# Nanobody design against peptide methionine sulfoxide reductase MsrB

Target sequence: MSRDEPRFDPERDEEWRSRLTPLQYHVTREGGTERPGTGSLNMEDRDGDYFCICCGNLLFTSQMKYDSGCGWPAFHTEHPEAGIRRLEDTSHGMVRVEVRCKDCDAHLGHVFDDGPLSLGGERYCINSASLDFVPEASQ

Starting nanobody (numbered sequentially along the chain): QVQLVESGGGLVQSGDSLRLSCTASGRDISTYDDGWYRQAPGKRRELVADITVGGSTNYADSVKGRFTISRDNTKDTVYLQMNSLKPEDTAVYYCNADNVITERSYWGKGTQVTVSS

This is the structural model for those sequences.
Amino acid sequence: MSRDEPRFDPERDEEWRSRLTPLQYHVTREGGTERPGTGSLNMEDRDGDYFCICCGNLLFTSQMKYDSGCGWPAFHTEHPEAGIRRLEDTSHGMVRVEVRCKDCDAHLGHVFDDGPLSLGGERYCINSASLDFVPEASQ
Amino acid sequence: QVQLVESGGGLVQSGDSLRLSCTASGRDISTYDDGWYRQAPGKRRELVADITVGGSTNYADSVKGRFTISRDNTKDTVYLQMNSLKPEDTAVYYCNADNVITERSYWGKGTQVTVSS
Repeated sequence: MSRDEPRFDPERDEEWRSRLTPLQYHVTREGGTERPGTGSLNMEDRDGDYFCICCGNLLFTSQMKYDSGCGWPAFHTEHPEAGIRRLEDTSHGMVRVEVRCKDCDAHLGHVFDDGPLSLGGERYCINSASLDFVPEASQ
Repeated sequence: QVQLVESGGGLVQSGDSLRLSCTASGRDISTYDDGWYRQAPGKRRELVADITVGGSTNYADSVKGRFTISRDNTKDTVYLQMNSLKPEDTAVYYCNADNVITERSYWGKGTQVTVSS
């Protein structure tokens, strides 16, 4: 917990407020969680890449996505260059591990240790509203 | 294992009321947000209403003023009172329970609501 706190940048924040939907802003900039089952990427199964909606950092690929049976997109690992930050979160009286984009500090979701053991045992539980999916076929 | 069982669906006429029930079992009620979702054929599943562990409620714009979510903690049952039903409310309605700590979500199998004009 010795990392610097992310700094508020009014110019970047103004751009985000003008471009992001209210839900995207709430999730990424205010630490919100989208309601389960409502995210557009929950059932997304096409080949492609998942970028941070705020800054375009490559976070996950479709090969890292798996069906966890839950109401949010789940990934078993991050892209090797993603550099996703992990932070302690005690907001519900329990210790959880929040994950954020390294470049813009967007809230992405949480990582848990109940993922598939054959794939490393982790579950990145990620809000659809924090991601921009680009299908391989559209490239 | 968390289990959710919906009941109360059926065929009704436009303007009628209907009350859906969702009985939960196998859970500590104090760690869950509960909700009602619906899915019409060819459409995405959408949030209709939710109620937080603390009792705060939220509604989709399309149902505000017509639908009411409530919860009976002694029966671990979540209700959706649906008044002034319209044909566009026709869908399968799903009960959802979301563990606010583990971010695991559980779903019922759904109950059909059909509103004839």

All structures and all effects on binding described here were computed, not measured.

## 1. D98E/E103W

The D98E/E103W variant, with both mutations in CDR3, was predicted to be detrimental. It lengthened one acidic side chain and replaced another with a bulky aromatic ring. Neither it nor the starting design could be placed reliably on the target, so no contacts explained the result. Both mutations were dropped.

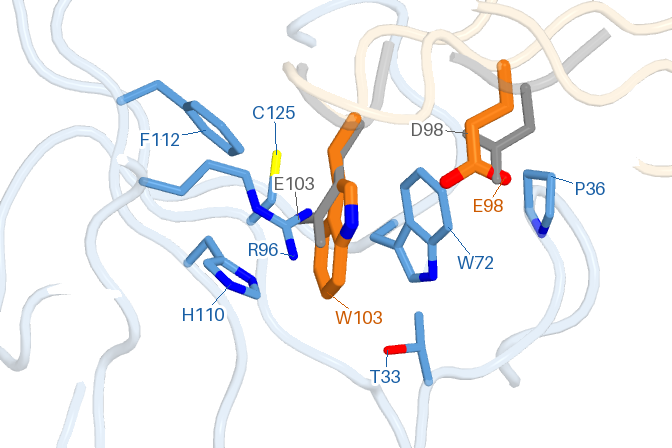
D98E/E103W near target P36, W72, R96 and H110, with old side chains in gray, new ones in orange and target residues in blue. Throughout, dashed lines are the polar contacts of just the one model drawn; the discussion ignores those that don't recur across predictions.

## 2. S105K

The S105K variant was predicted to bind less tightly than the starting design. A small CDR3 hydroxyl gave way to a long, positively charged side chain. The binding position remained uncertain, leaving the cause open, and S105 stayed.

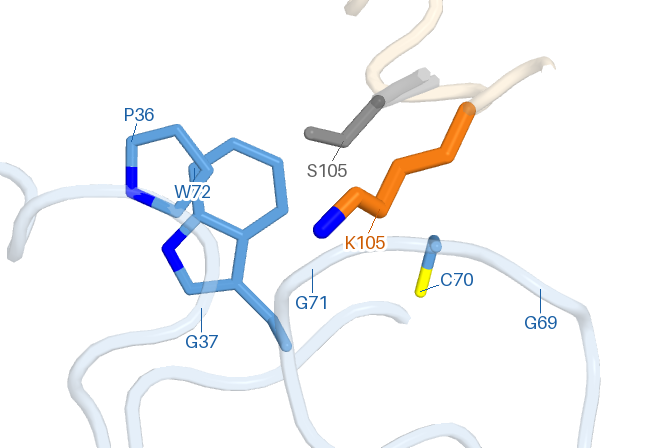
S105K with target P36, C70, G71 and W72.

## 3. D98Q/R104F

The sequence containing D98Q/R104F was expected to bind more loosely. It removed a negative and a positive charge from CDR3. With no dependable model of the complex, the loss could not be traced to either mutation, and neither was kept.

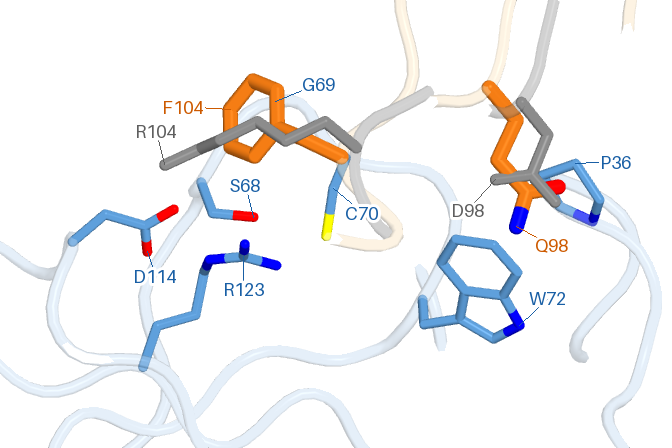
D98Q/R104F with target P36, W72, D114 and R123.

## 4. D50N

For D50N, in CDR2, the computed verdict was unfavorable. Asparagine preserved the size of aspartate while removing its charge, but the nanobody still had no well-defined placement to interpret. The starting design remained the best design so far.

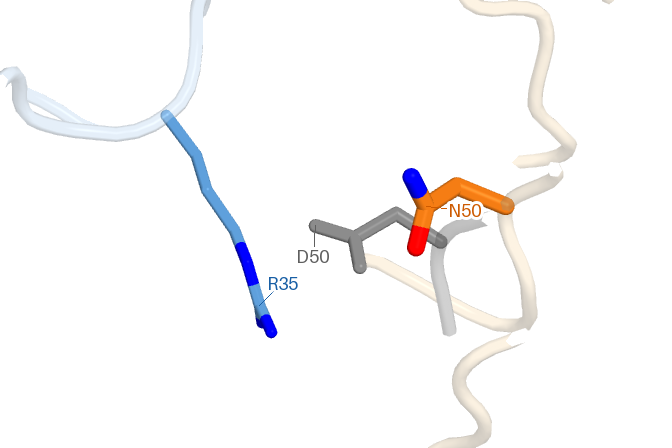
D50N beside target R35.

## 5. D98P

The D98P variant was predicted to bind about as tightly as the starting design. This time the complex could be modelled, with the new CDR3 proline resting against P36 in a target loop. That suggested a nonpolar side chain could fit here, but it brought no clear gain and was not carried forward.

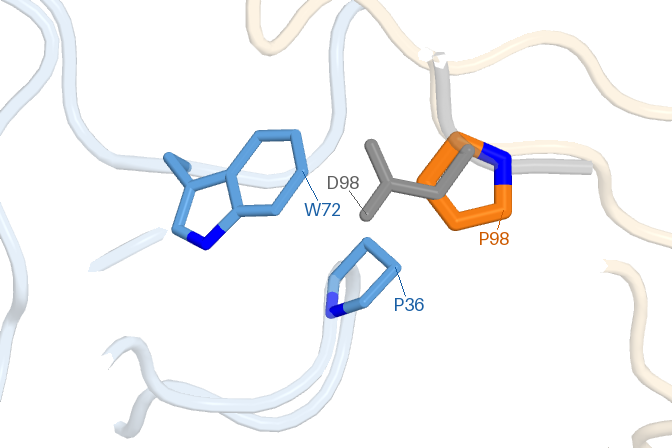
D98P with target P36 and W72.

## 6. N58E

The sequence containing N58E, in CDR2, was predicted to bind more tightly. The nanobody took up a defined position, in which E58 formed a salt bridge with target R35. Glutamate offers both a negative charge and more reach than asparagine, which probably helped it engage this loop arginine. The variant became the best design so far.

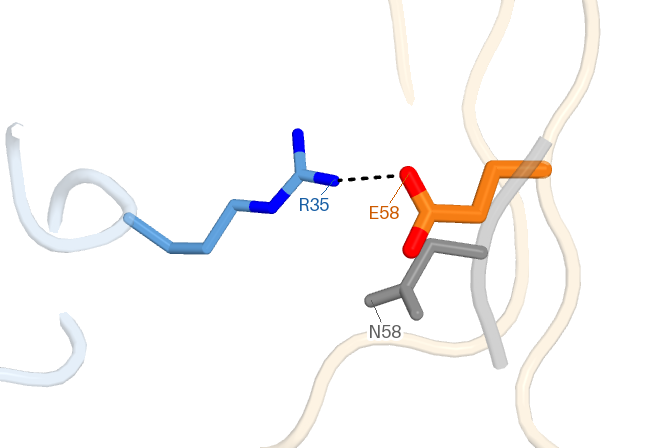
N58E beside target R35.

## 7. D50Q

D50Q was computed to be detrimental. In the N58E design, binder D50 also formed a salt bridge with target R35. Neutral glutamine could not supply that pairing, and the placement became uncertain again. As with D50N, the amide may have given up the charge without offering enough in return. D50 was retained.

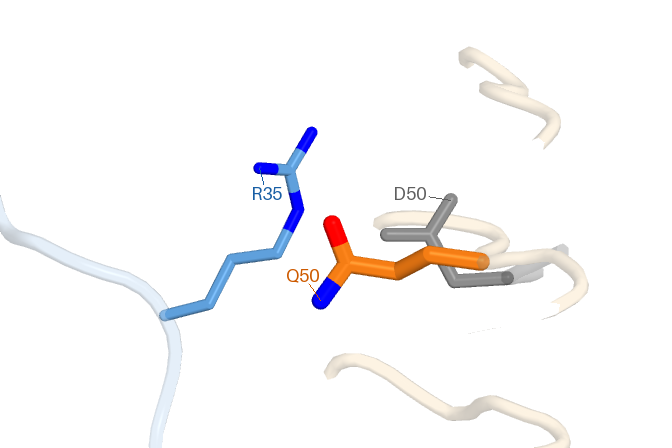
D50Q beside target R35.

## 8. S105T

The S105T variant was predicted to bind about as well as the best design so far. Serine had only grazed target P36 and the G69 to W72 loop segment. Threonine sat against target C70 and hydrogen-bonded to the backbone of G71. The extra methyl group was evidently tolerated, but the closer contacts gave no clear advantage, so serine stayed.

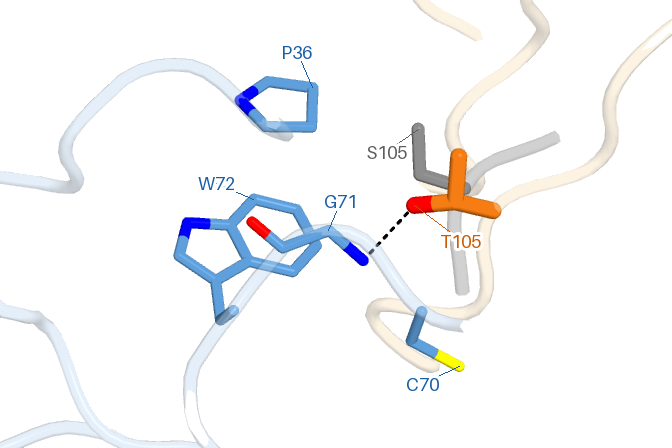
S105T with target P36, C70, G71 and W72.

## 9. E103Y

The sequence containing E103Y was expected to bind far more loosely. Binder E103 had nestled among target W72, H110, F112 and C125, forming a salt bridge with R96 and a hydrogen bond with H110. With tyrosine, no reliable complex emerged.

Despite its aromatic lining, this site appeared to need a carboxylate, and a large ring may also have crowded it. The earlier variant containing E103W fitted that reading, although it carried a second mutation. E103 was kept.

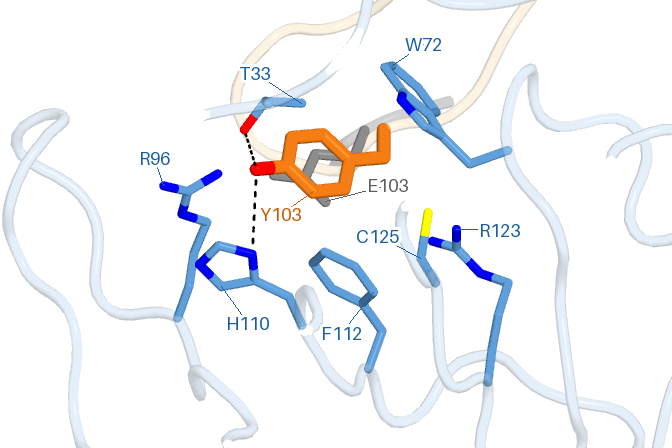
E103Y among target W72, R96, H110, F112 and C125.

## 10. D50Y

D50Y was predicted to be strongly beneficial. It gave up the aspartate's salt bridge with target R35, and the tyrosine instead lay against both R35 and P36. An aromatic face suits the flat guanidinium group of arginine and the ring of proline, while binder E58 still supplied a countercharge. That broad contact could explain why tyrosine gained where the neutral amides had lost. This became the best design so far.

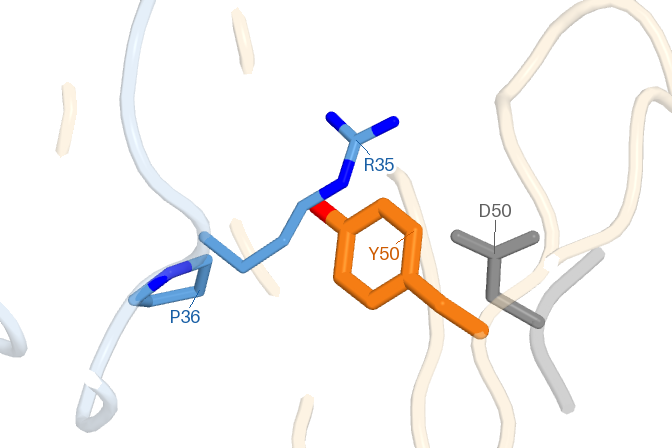
D50Y with target R35 and P36.

## 11. Y50I

The Y50I variant was predicted to bind less tightly than the best design so far. Isoleucine still touched target R35 but no longer reached P36. Elsewhere, binder L47 lost contact with R35, and binder R104 lost its hydrogen bond to the backbone of target S68. A new salt bridge between binder D33 and R35 did not make up the difference. Position 50 seemed to need the reach and flat shape of the ring as well as nonpolar surface, and Y50 stayed.

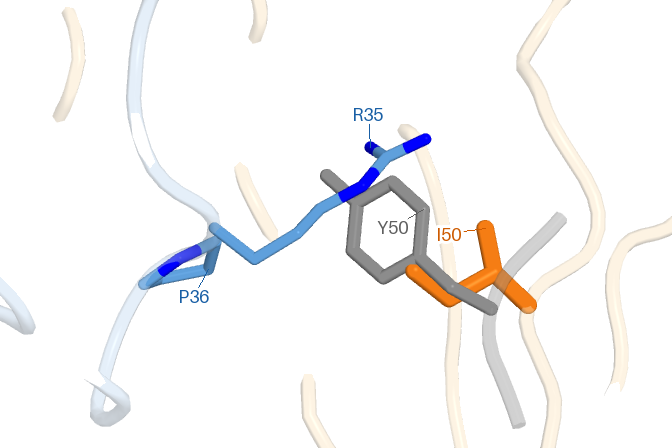
Y50I with target R35 and P36.

## 12. E58R/S105K

The sequence containing E58R/S105K was computed to bind much more weakly. Beforehand, binder E58 had paired with target R35 and binder S105 had rested on target C70; afterwards, the nanobody could not be positioned with confidence. Arginine at 58 would be expected to repel R35, and lysine at 105 had already been unfavorable alone. Both may have contributed, and both were discarded.

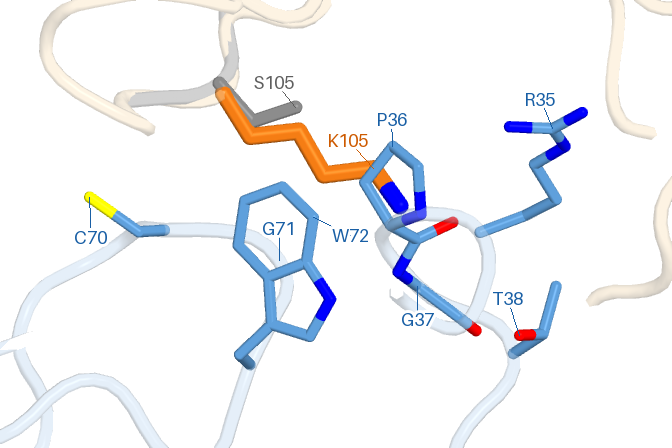
S105K near target P36, C70, G71 and W72, with the variant superimposed on the earlier design's pose.

## 13. R104K

R104K, in CDR3, was predicted to be inconsequential. Lysine preserved the salt bridge with target D114 and the contact with C70. It lost the hydrogen bond to the backbone of target S68 and the contact with target R123, but also ended a close approach to R123's positive charge. Binder W107 came away from target G37 as well. The losses and the reduced repulsion may have roughly cancelled, and R104 was retained.

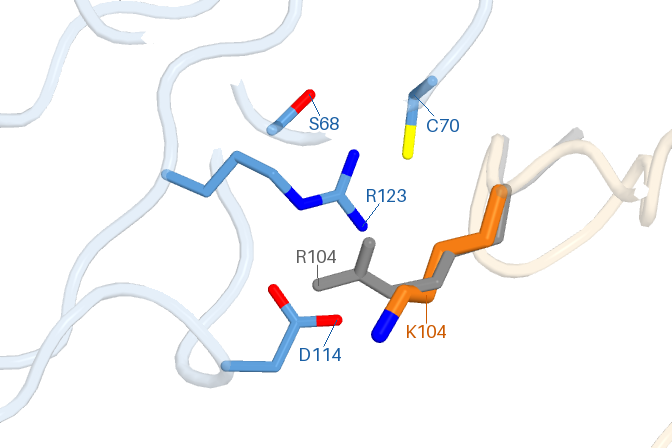
R104K with target S68, C70, D114 and R123.

## 14. D98L/I101G

The D98L/I101G variant was predicted to bind more tightly and became the best design so far. Like the aspartate before it, L98 lay against target P36 and W72, but it offered those rings a nonpolar partner. Binder I101 had contacted target H92 and M94, whereas G101 only brushed M94, R96 and F112. Binder R104 also lost contact with target C70, and binder W107 with target G37.

The contacts alone did not explain the gain. Removing a charge from a nonpolar patch may have helped, although D98P had done so without benefit, and glycine may have let CDR3 settle differently. Neither mutation was tested alone.

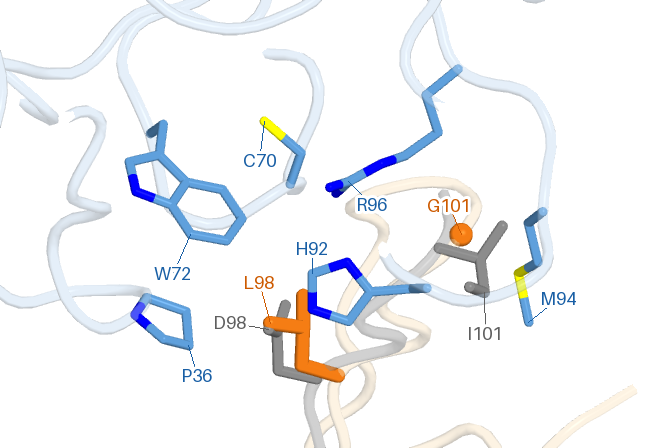
D98L/I101G with target P36, W72, H92, M94 and R96.

## 15. T31I/V100I/S105T

The sequence containing T31I/V100I/S105T was also expected to bind more tightly, and all three mutations were kept. In CDR1, I31 made firm contact with target M94, which threonine had only skimmed. In CDR3, I100 preserved valine's backbone hydrogen bond to target R96 and added contacts with H92 and M94. Position 105 exchanged a hydrogen bond to the backbone of target C70 for contact with P36.

Better nonpolar coverage of the methionine was a plausible cause, since S105T alone had made little difference in an earlier design. The individual contributions remained unresolved.

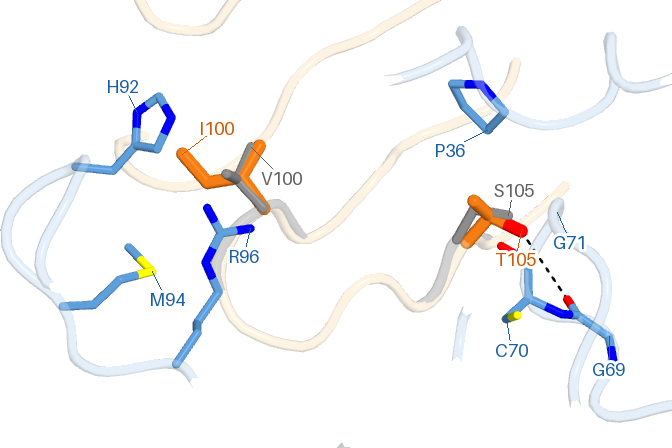
V100I and S105T with target P36, C70, H92, M94 and R96.

## Final design

The best design overall carried T31I/D50Y/N58E/D98L/V100I/I101G/S105T. It was predicted to bind far better than the starting nanobody, with a confidently modelled interface.

Final sequence: QVQLVESGGGLVQSGDSLRLSCTASGRDISIYDDGWYRQAPGKRRELVAYITVGGSTEYADSVKGRFTISRDNTKDTVYLQMNSLKPEDTAVYYCNALNIGTERTYWGKGTQVTVSS

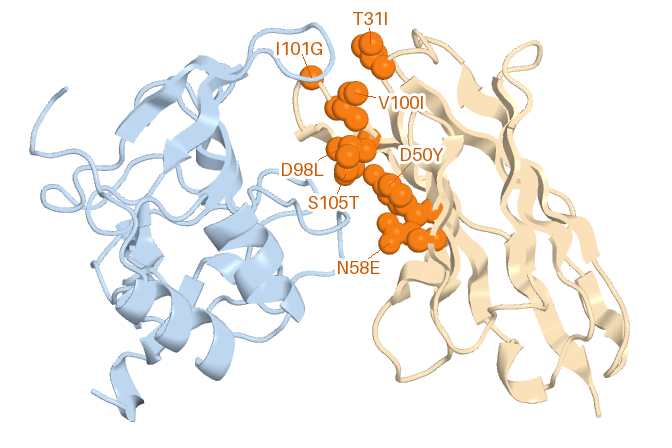
The final complex, with the target in pale blue, the binder in pale orange and the side chains that differ from the start as orange spheres.

## What the target wants from a binder

At the target's R35/P36 loop, the predictions favored an aromatic ring at binder position 50 and an acid at 58, the two gains traceable to single mutations. Framework residues supported them: binder L47 lay against target R35 and T38, and binder Y37 hydrogen-bonded to the backbone of P36.

In CDR3, they favored keeping E103, which paired with target R96 and H110. The backbone of binder residues 100, 102 and 103 added hydrogen bonds to the target's strand residues R96 and R123. Position 104 accepted either arginine or lysine opposite target D114, and 105 accepted a small serine or threonine.

Nonpolar side chains appeared to suit binder position 98, against target P36 and W72, and positions 31 and 100, around target M94. These preferences, like that for G101, rested on combined mutations and were less certain.

The predictions argued against amides or isoleucine in place of Y50, aromatic rings at 103 and lysine at 105. A positive charge at 58, facing target R35, was probably also best avoided.